# Shaping a nanobody against a twin-arginine translocation pathway signal protein

Our target was a twin-arginine translocation pathway signal protein from Pseudomonadota, possibly just one domain of it. Its binding site combined a stretch of strand with a hydrophobic patch among helices and loops, bordered by charged residues.

The target sequence: MPSRRDALAGMAGLAMLGGSAAPALAAPPRPTVVVEQTLLKALPGKADALGRFLAANWLVMDQQALDQGLFTGFWLARSAPGFEAWDYAMQVGYPTALGFEDAATAAGFEAIRTAHKTVLIEGEGLAQLGRIIGSQRLDVVAVRGFAAQV

The starting nanobody: EVQLVESGGGLVQPGGSLRLSCAASGRPLRTIAYAWFRQAPGQEREFVAGILRFYGVPLYADSVRGRFTNSRDNSKNTLYLQMNSLRAEDTAVYYCAALASYNVESPNERSPNDYWGQGTLVTVSS

This is the structural model for those sequences.
Amino acid sequence: MPSRRDALAGMAGLAMLGGSAAPALAAPPRPTVVVEQTLLKALPGKADALGRFLAANWLVMDQQALDQGLFTGFWLARSAPGFEAWDYAMQVGYPTALGFEDAATAAGFEAIRTAHKTVLIEGEGLAQLGRIIGSQRLDVVAVRGFAAQV
Amino acid sequence: EVQLVESGGGLVQPGGSLRLSCAASGRPLRTIAYAWFRQAPGQEREFVAGILRFYGVPLYADSVRGRFTNSRDNSKNTLYLQMNSLRAEDTAVYYCAALASYNVESPNERSPNDYWGQGTLVTVSS
Repeated sequence: MPSRRDALAGMAGLAMLGGSAAPALAAPPRPTVVVEQTLLKALPGKADALGRFLAANWLVMDQQALDQGLFTGFWLARSAPGFEAWDYAMQVGYPTALGFEDAATAAGFEAIRTAHKTVLIEGEGLAQLGRIIGSQRLDVVAVRGFAAQV
Repeated sequence: EVQLVESGGGLVQPGGSLRLSCAASGRPLRTIAYAWFRQAPGQEREFVAGILRFYGVPLYADSVRGRFTNSRDNSKNTLYLQMNSLRAEDTAVYYCAALASYNVESPNERSPNDYWGQGTLVTVSS
């Protein structure tokens, strides 16, 4: 039973002919073609606080950008215990080869960032919590989504 | 195309201050950071300071941390480098750059996708 299908596999439908044709399909979600990755290392003793800073600041802004269609997705991940080179990886996905250079994307995120009030973690900002280890653009070769079961 | 134009270089005494500006125009394809590099005579070009374009996070070489402050005015598409407590070893041509990547372990390793200004001379001499 194709309860989730719109229209007309049964084209018997030719029920479609009555002008109830399959409804116009929503445009498919745009695939991620560029990812920007930023790696961070916490200052000694600051790894948990750095994570809270990123969640309260970067993820909040990134969620607004995702909701506005400026990003295709984002991840924040913490390195496994025992790994020393960095503590957090932040990745943001974009639907165009321009990535952040897309004019609407750049303008939209600037507005989000300007409106955002920085949340300090026990009085500390990013400079007291960690350092940027690296940042680079990644051109996507392939992606497969993690579909939610809903 | 990207054009980067530096200004604000000059002669200053040790202990003095100077503010460099870099006006950026065009669309820098693949740029993740704007940065300042410097090159003294007979030396390789070295990273001084930068700012991640996306989150606005400042980056500094250890030799300038605490003395130099970078910032970006997005409304003017301009980068600034405030240089305080200048020393003779800060004498160099300073270049503005739009970087395709950043790695703290090898910030001087550069890509053909980077864009560079023509430089502005800073001389620190008594």

Numbering ran sequentially along each chain, without an antibody scheme. The structures were generated by a model, and their effects on binding were predicted, not measured. We compared each mutant with the parent sequence, meaning the best design up to that point.

On the target, the strand residues ran from R131 to R137, and the patch included W58, F71, M90, V92 and F109. The nanobody laid CDR3 along the strand, reached into the patch with CDR2, and met charged residues with CDR1.

## The target strand and the helical patch

We began in the binder's CDR2 with L52R, replacing a leucine that rested against target I132. This mutant came out far behind in the prediction. No reliable bound arrangement emerged, so we could only infer that a long, charged side chain suited this hydrophobic contact poorly.

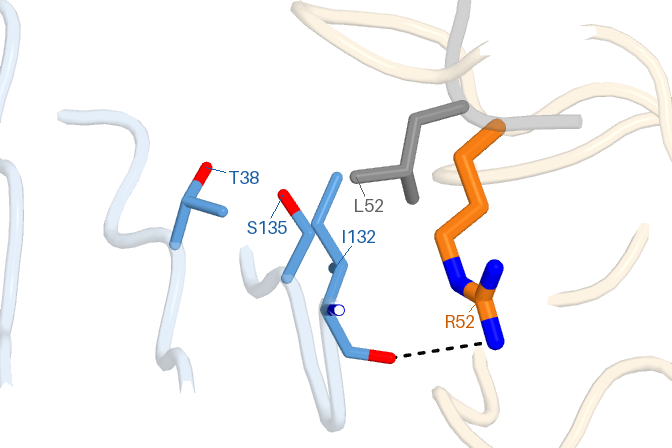
L52R near target T38, I132 and S135, with the old side chain in gray, the new one in orange and target residues in blue. Each close-up shows one of several predicted models, with close polar atoms joined by dashes; some don't hold up in repeat predictions, and the text doesn't count them.

Next came two CDR3 swaps together, S101T and V104T. The serine only grazed target S135 and Q136, while the valine leaned on target I133 and shared a backbone hydrogen bond with it. The pair was computed to be unfavorable. The mutant's placement was uncertain, and we could not tell which threonine was responsible.

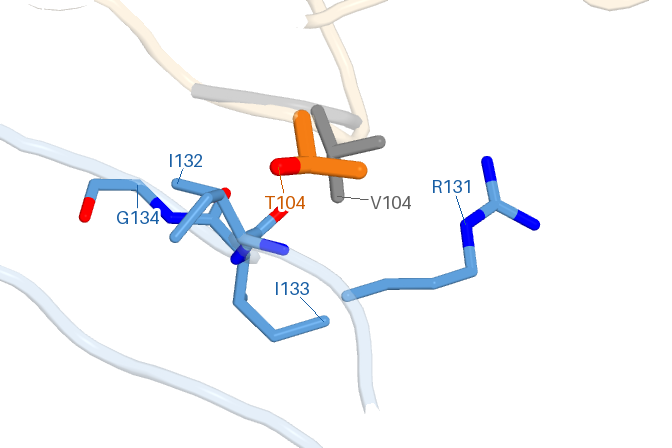
V104T beside target R131 through G134, with the mutant laid onto the earlier design's pose.

Back in CDR2, Y55M replaced a tyrosine that nestled among target W58, D62, M90 and F109 and hydrogen bonded to D62. The methionine mutant came out behind in the prediction, with no dependable binding geometry. Methionine can fill a greasy space but offers an aspartate no good hydrogen bond donor, which may have been the cost.

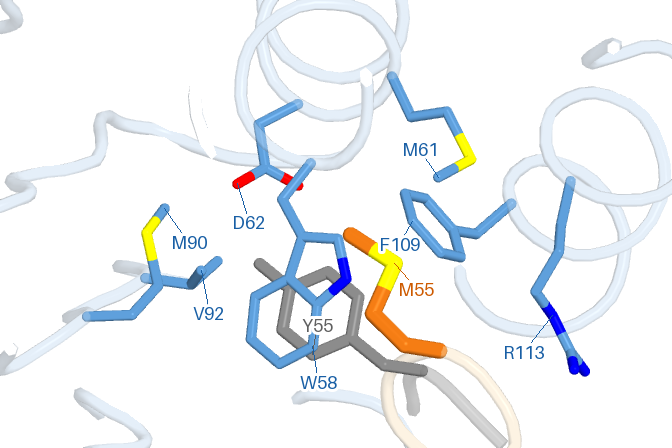
Y55M among target W58, D62, M90 and F109.

We then combined I32S in CDR1 with S101D in CDR3. The isoleucine had touched target E36 and S135, and the serine had sat at the edge of contact. The prediction was essentially unchanged, so the parent sequence stayed. The new S32 hydrogen bonded to target E36 and still met S135, while D101 reached target Q136. Elsewhere, binder Y55 lost target M90 and binder V57 lost target I132, so gains and losses may have cancelled.

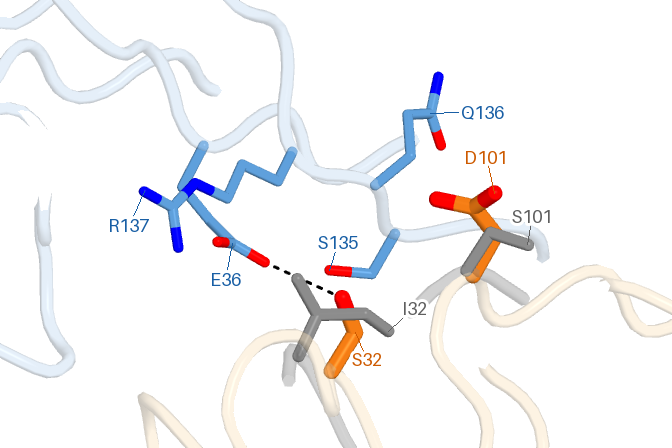
I32S and S101D near target E36, S135, Q136 and R137.

With L52I, we returned to the binder leucine against target I132. The swap was computed to be neutral and was not kept. Isoleucine made the same contact, although the binder's framework N74 slipped away from target E110. Either of these similarly sized hydrophobic side chains apparently served here.

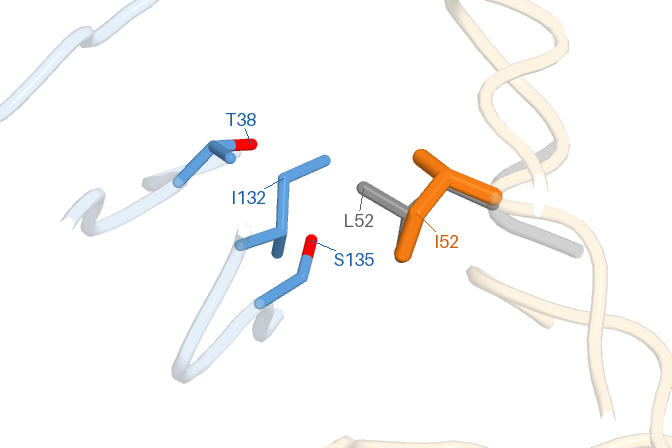
L52I near target T38, I132 and S135.

## CDR1 and CDR3 at the sides of the site

The CDR1 swap L29M changed a leucine that only brushed target L98. This mutant came out level in the prediction, and we retained the leucine. Methionine did settle against L98, but that peripheral contact seemed to add little.

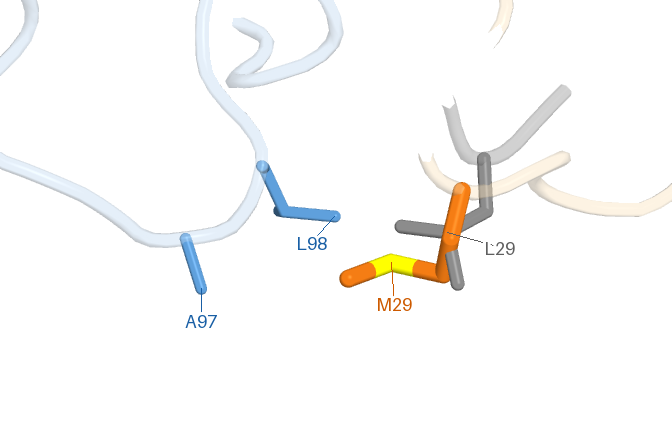
L29M beside target A97 and L98.

I32R put arginine in place of the binder isoleucine that lay against target E36 and S135. It was computed to be strongly unfavorable, and the model could not place the nanobody with confidence. A nearby glutamate might seem to invite a positive charge, but arginine may have been too large for the space, and target R137 was also close.

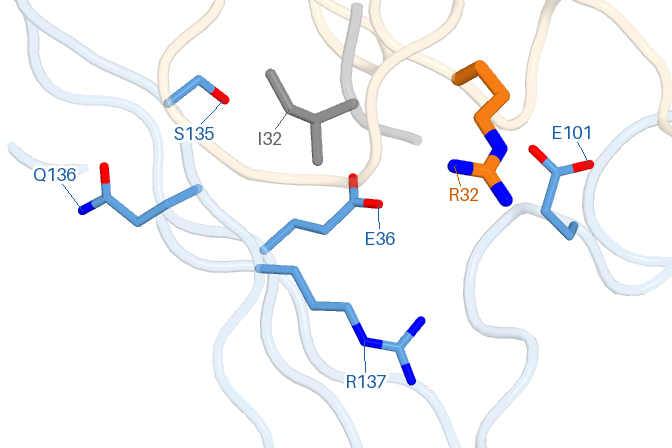
I32R near target E36, E101, S135 and R137, with the mutant laid onto the earlier design's pose.

In CDR3, Y102F removed the hydroxyl from a tyrosine that lay along target I132, I133 and G134 and paired its backbone with target S135. The mutant came out behind in the prediction and had no trustworthy bound structure. The original contacts did not explain this, since phenylalanine retains both the ring and the backbone groups.

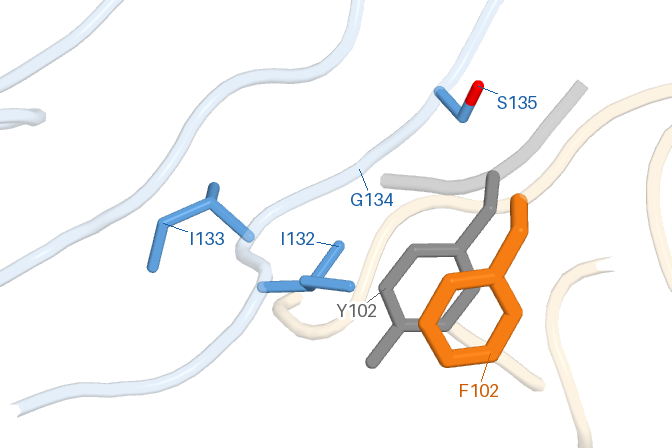
Y102F along target I132, I133, G134 and S135.

One position earlier, S101G stripped the side chain from the binder serine that skimmed target S135 and Q136. The computed effect was highly unfavorable, leaving the binding geometry unresolved. Such faint contacts could hardly account for that. Glycine frees the backbone, so it may have loosened CDR3 just where its neighbor paired with the target strand.

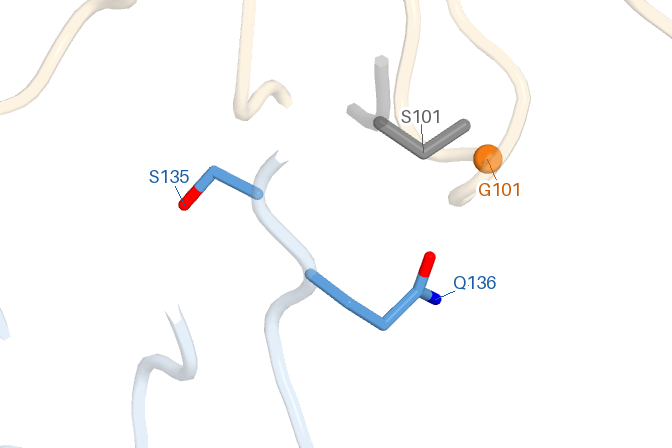
S101G beside target S135 and Q136.

## The acidic residues and the target strand

Another double mutant joined R27P with Y55T. The CDR1 arginine had touched target A103 and hydrogen bonded to the backbone of target E101, while the tyrosine had occupied the patch beside target D62. Together they came out far behind in the prediction, with no convincing placement. Proline could have bent CDR1, and threonine was probably too short to reach D62, but the two effects could not be separated.

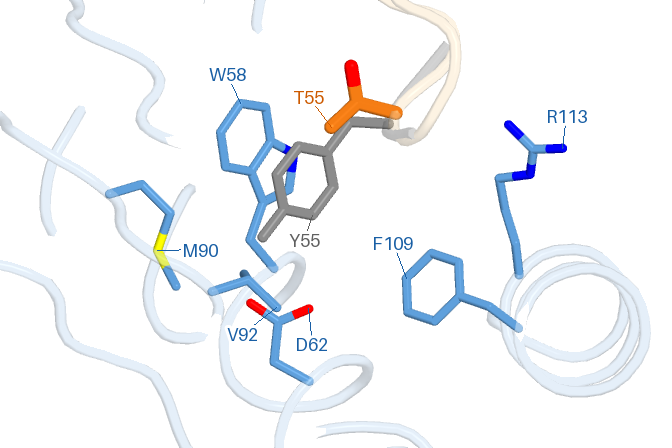
Y55T near target W58, D62, M90 and F109, with the mutant laid onto the earlier design's pose.

R53K exchanged one basic residue for another in CDR2, where the arginine rested on target F100 and formed a salt bridge with target E101. The swap was computed to be favorable, and this mutant became the parent sequence. Lysine kept the salt bridge and gave up the F100 contact. That suggested the charge pair mattered more than the packing, though the contacts did not show why lysine was preferred.

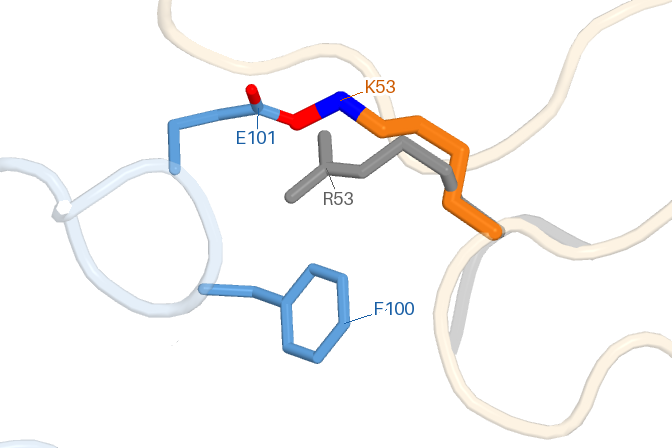
R53K beside target F100 and E101.

On that background, V104E replaced the CDR3 valine that met target I133 through both packing and a backbone hydrogen bond. It came out ahead in the prediction and joined K53 in the parent sequence. Glutamate preserved both interactions, and it also lay against target R131 and formed a salt bridge with it. Meanwhile, the binder's framework R65 was no longer close to R131. The likely benefit was that an attractive pairing had replaced a repulsive one.

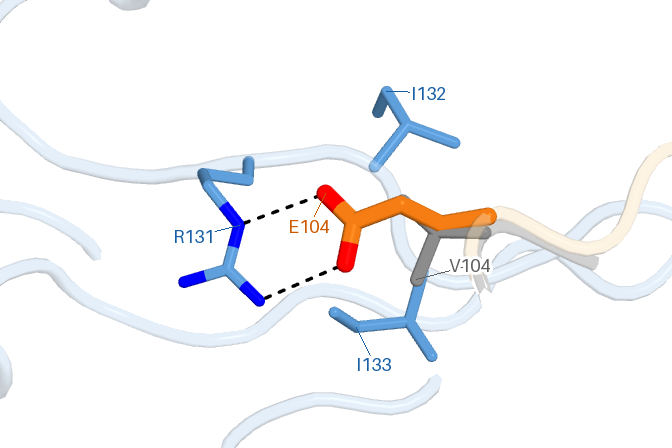
V104E beside target R131, I132 and I133.

## The helical patch and the CDR1 contacts

Y55F took only the hydroxyl from the binder tyrosine that sat among target W58, M90 and F109 and hydrogen bonded to D62. This swap was computed to be very unfavorable, and no stable picture of the complex emerged. Taken with the methionine result, it suggested that hydrophobic bulk was insufficient and that target D62 needed a polar partner.

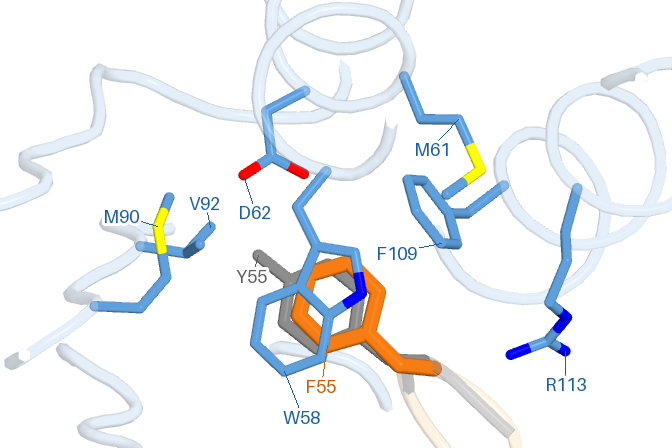
Y55F among target W58, D62, M90 and F109.

In CDR1, R30N replaced an arginine that formed a salt bridge with target D139 while lying against the like-charged target R137. In the prediction, the mutant came out behind. Asparagine made only glancing contact with R137, and the salt bridge was gone. The bridge and the packing were apparently worth more than relief from the neighboring positive charge.

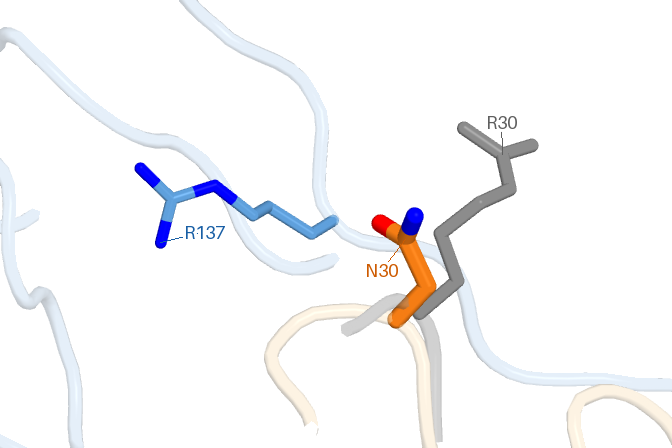
R30N near target R137, with the old binder laid onto the new pose.

I32G removed the binder side chain that touched target E36 and S135. The result was computed to be markedly unfavorable. Glycine held no consistent contact with the target, and binder Y102 lost its contact with target I132. A side chain at position 32 therefore seemed to help seat the surrounding loops as well as touch the target itself.

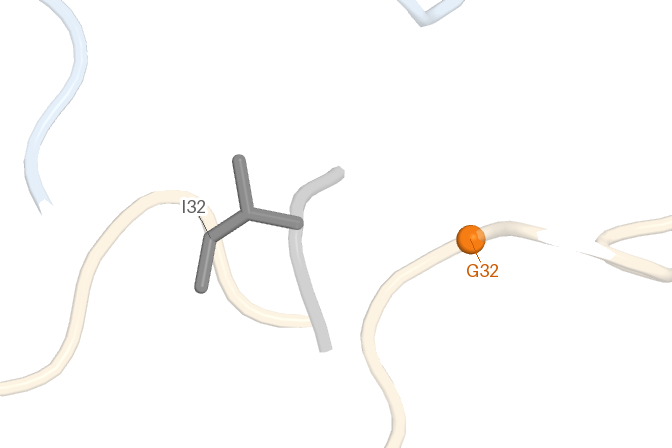
I32G, with the old binder laid onto the new pose and no target residue close enough to be drawn.

We then paired I32V with Y55R. This shortened the binder isoleucine against target E36 and S135, and replaced the tyrosine that contacted target W58, D62, M90 and F109. The mutant came out far ahead in the prediction, and both swaps were kept. V32 lay against target S135 and Q136, while R55 stayed against W58 and formed a salt bridge with D62, giving up M90 and F109. Binder F54 gained a contact with target E36, and binder N74 stopped packing against target E110, though a hydrogen bond linked them. The salt bridge fitted the idea that D62 needed a polar partner, but neither swap was tested alone, so the credit belonged to the pair.

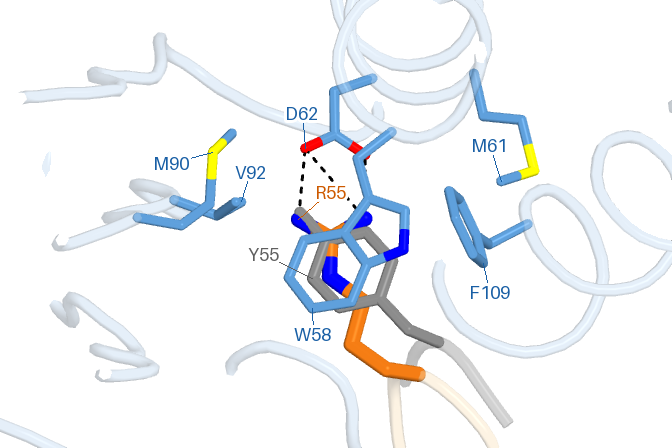
Y55R among target W58, D62, M90 and F109.

## What the target wanted from a binder

The best design overall carried I32V, R53K, Y55R and V104E. It came out far ahead of the starting nanobody in the prediction, with a confidently modelled interface.

Its sequence: EVQLVESGGGLVQPGGSLRLSCAASGRPLRTVAYAWFRQAPGQEREFVAGILKFRGVPLYADSVRGRFTNSRDNSKNTLYLQMNSLRAEDTAVYYCAALASYNEESPNERSPNDYWGQGTLVTVSS

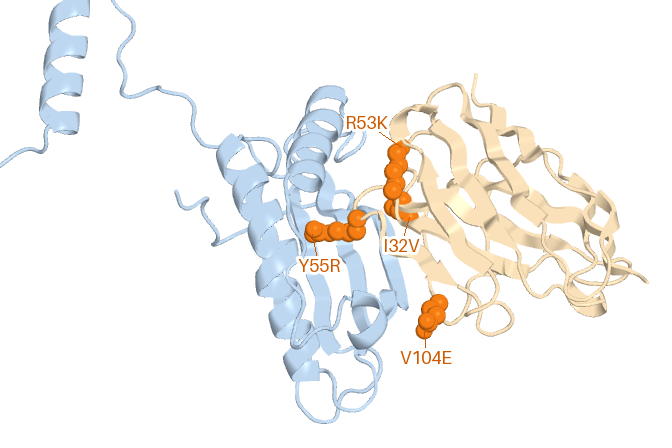
The whole final complex, with the target in pale blue, the binder in pale orange and the side chains that differ from the start as orange spheres.

The predictions favored a hydrophobic center surrounded by matched charges. In that center, binder F54, which was never varied, contacted target F71, V92, F100 and F109. Binder L52, V57 and L59 gathered around target I132, with isoleucine also tolerated at 52. Along the target strand, binder Y102 and E104 made backbone hydrogen bonds to S135 and I133, and tyrosine was preferred to phenylalanine at 102.

Around the center, the predictions favored binder arginine at 30 for target D139, lysine at 53 for target E101, and glutamate at 104 for target R131. Binder position 55 seemed to need a long side chain able to donate a hydrogen bond to target D62. The best combination placed arginine there, with a compact valine at 32.

The choices to avoid, on these predictions, were arginine at binder positions 32 and 52, glycine at 32 and 101, asparagine at 30, and a purely hydrophobic side chain at 55 that left the target's aspartate without its partner.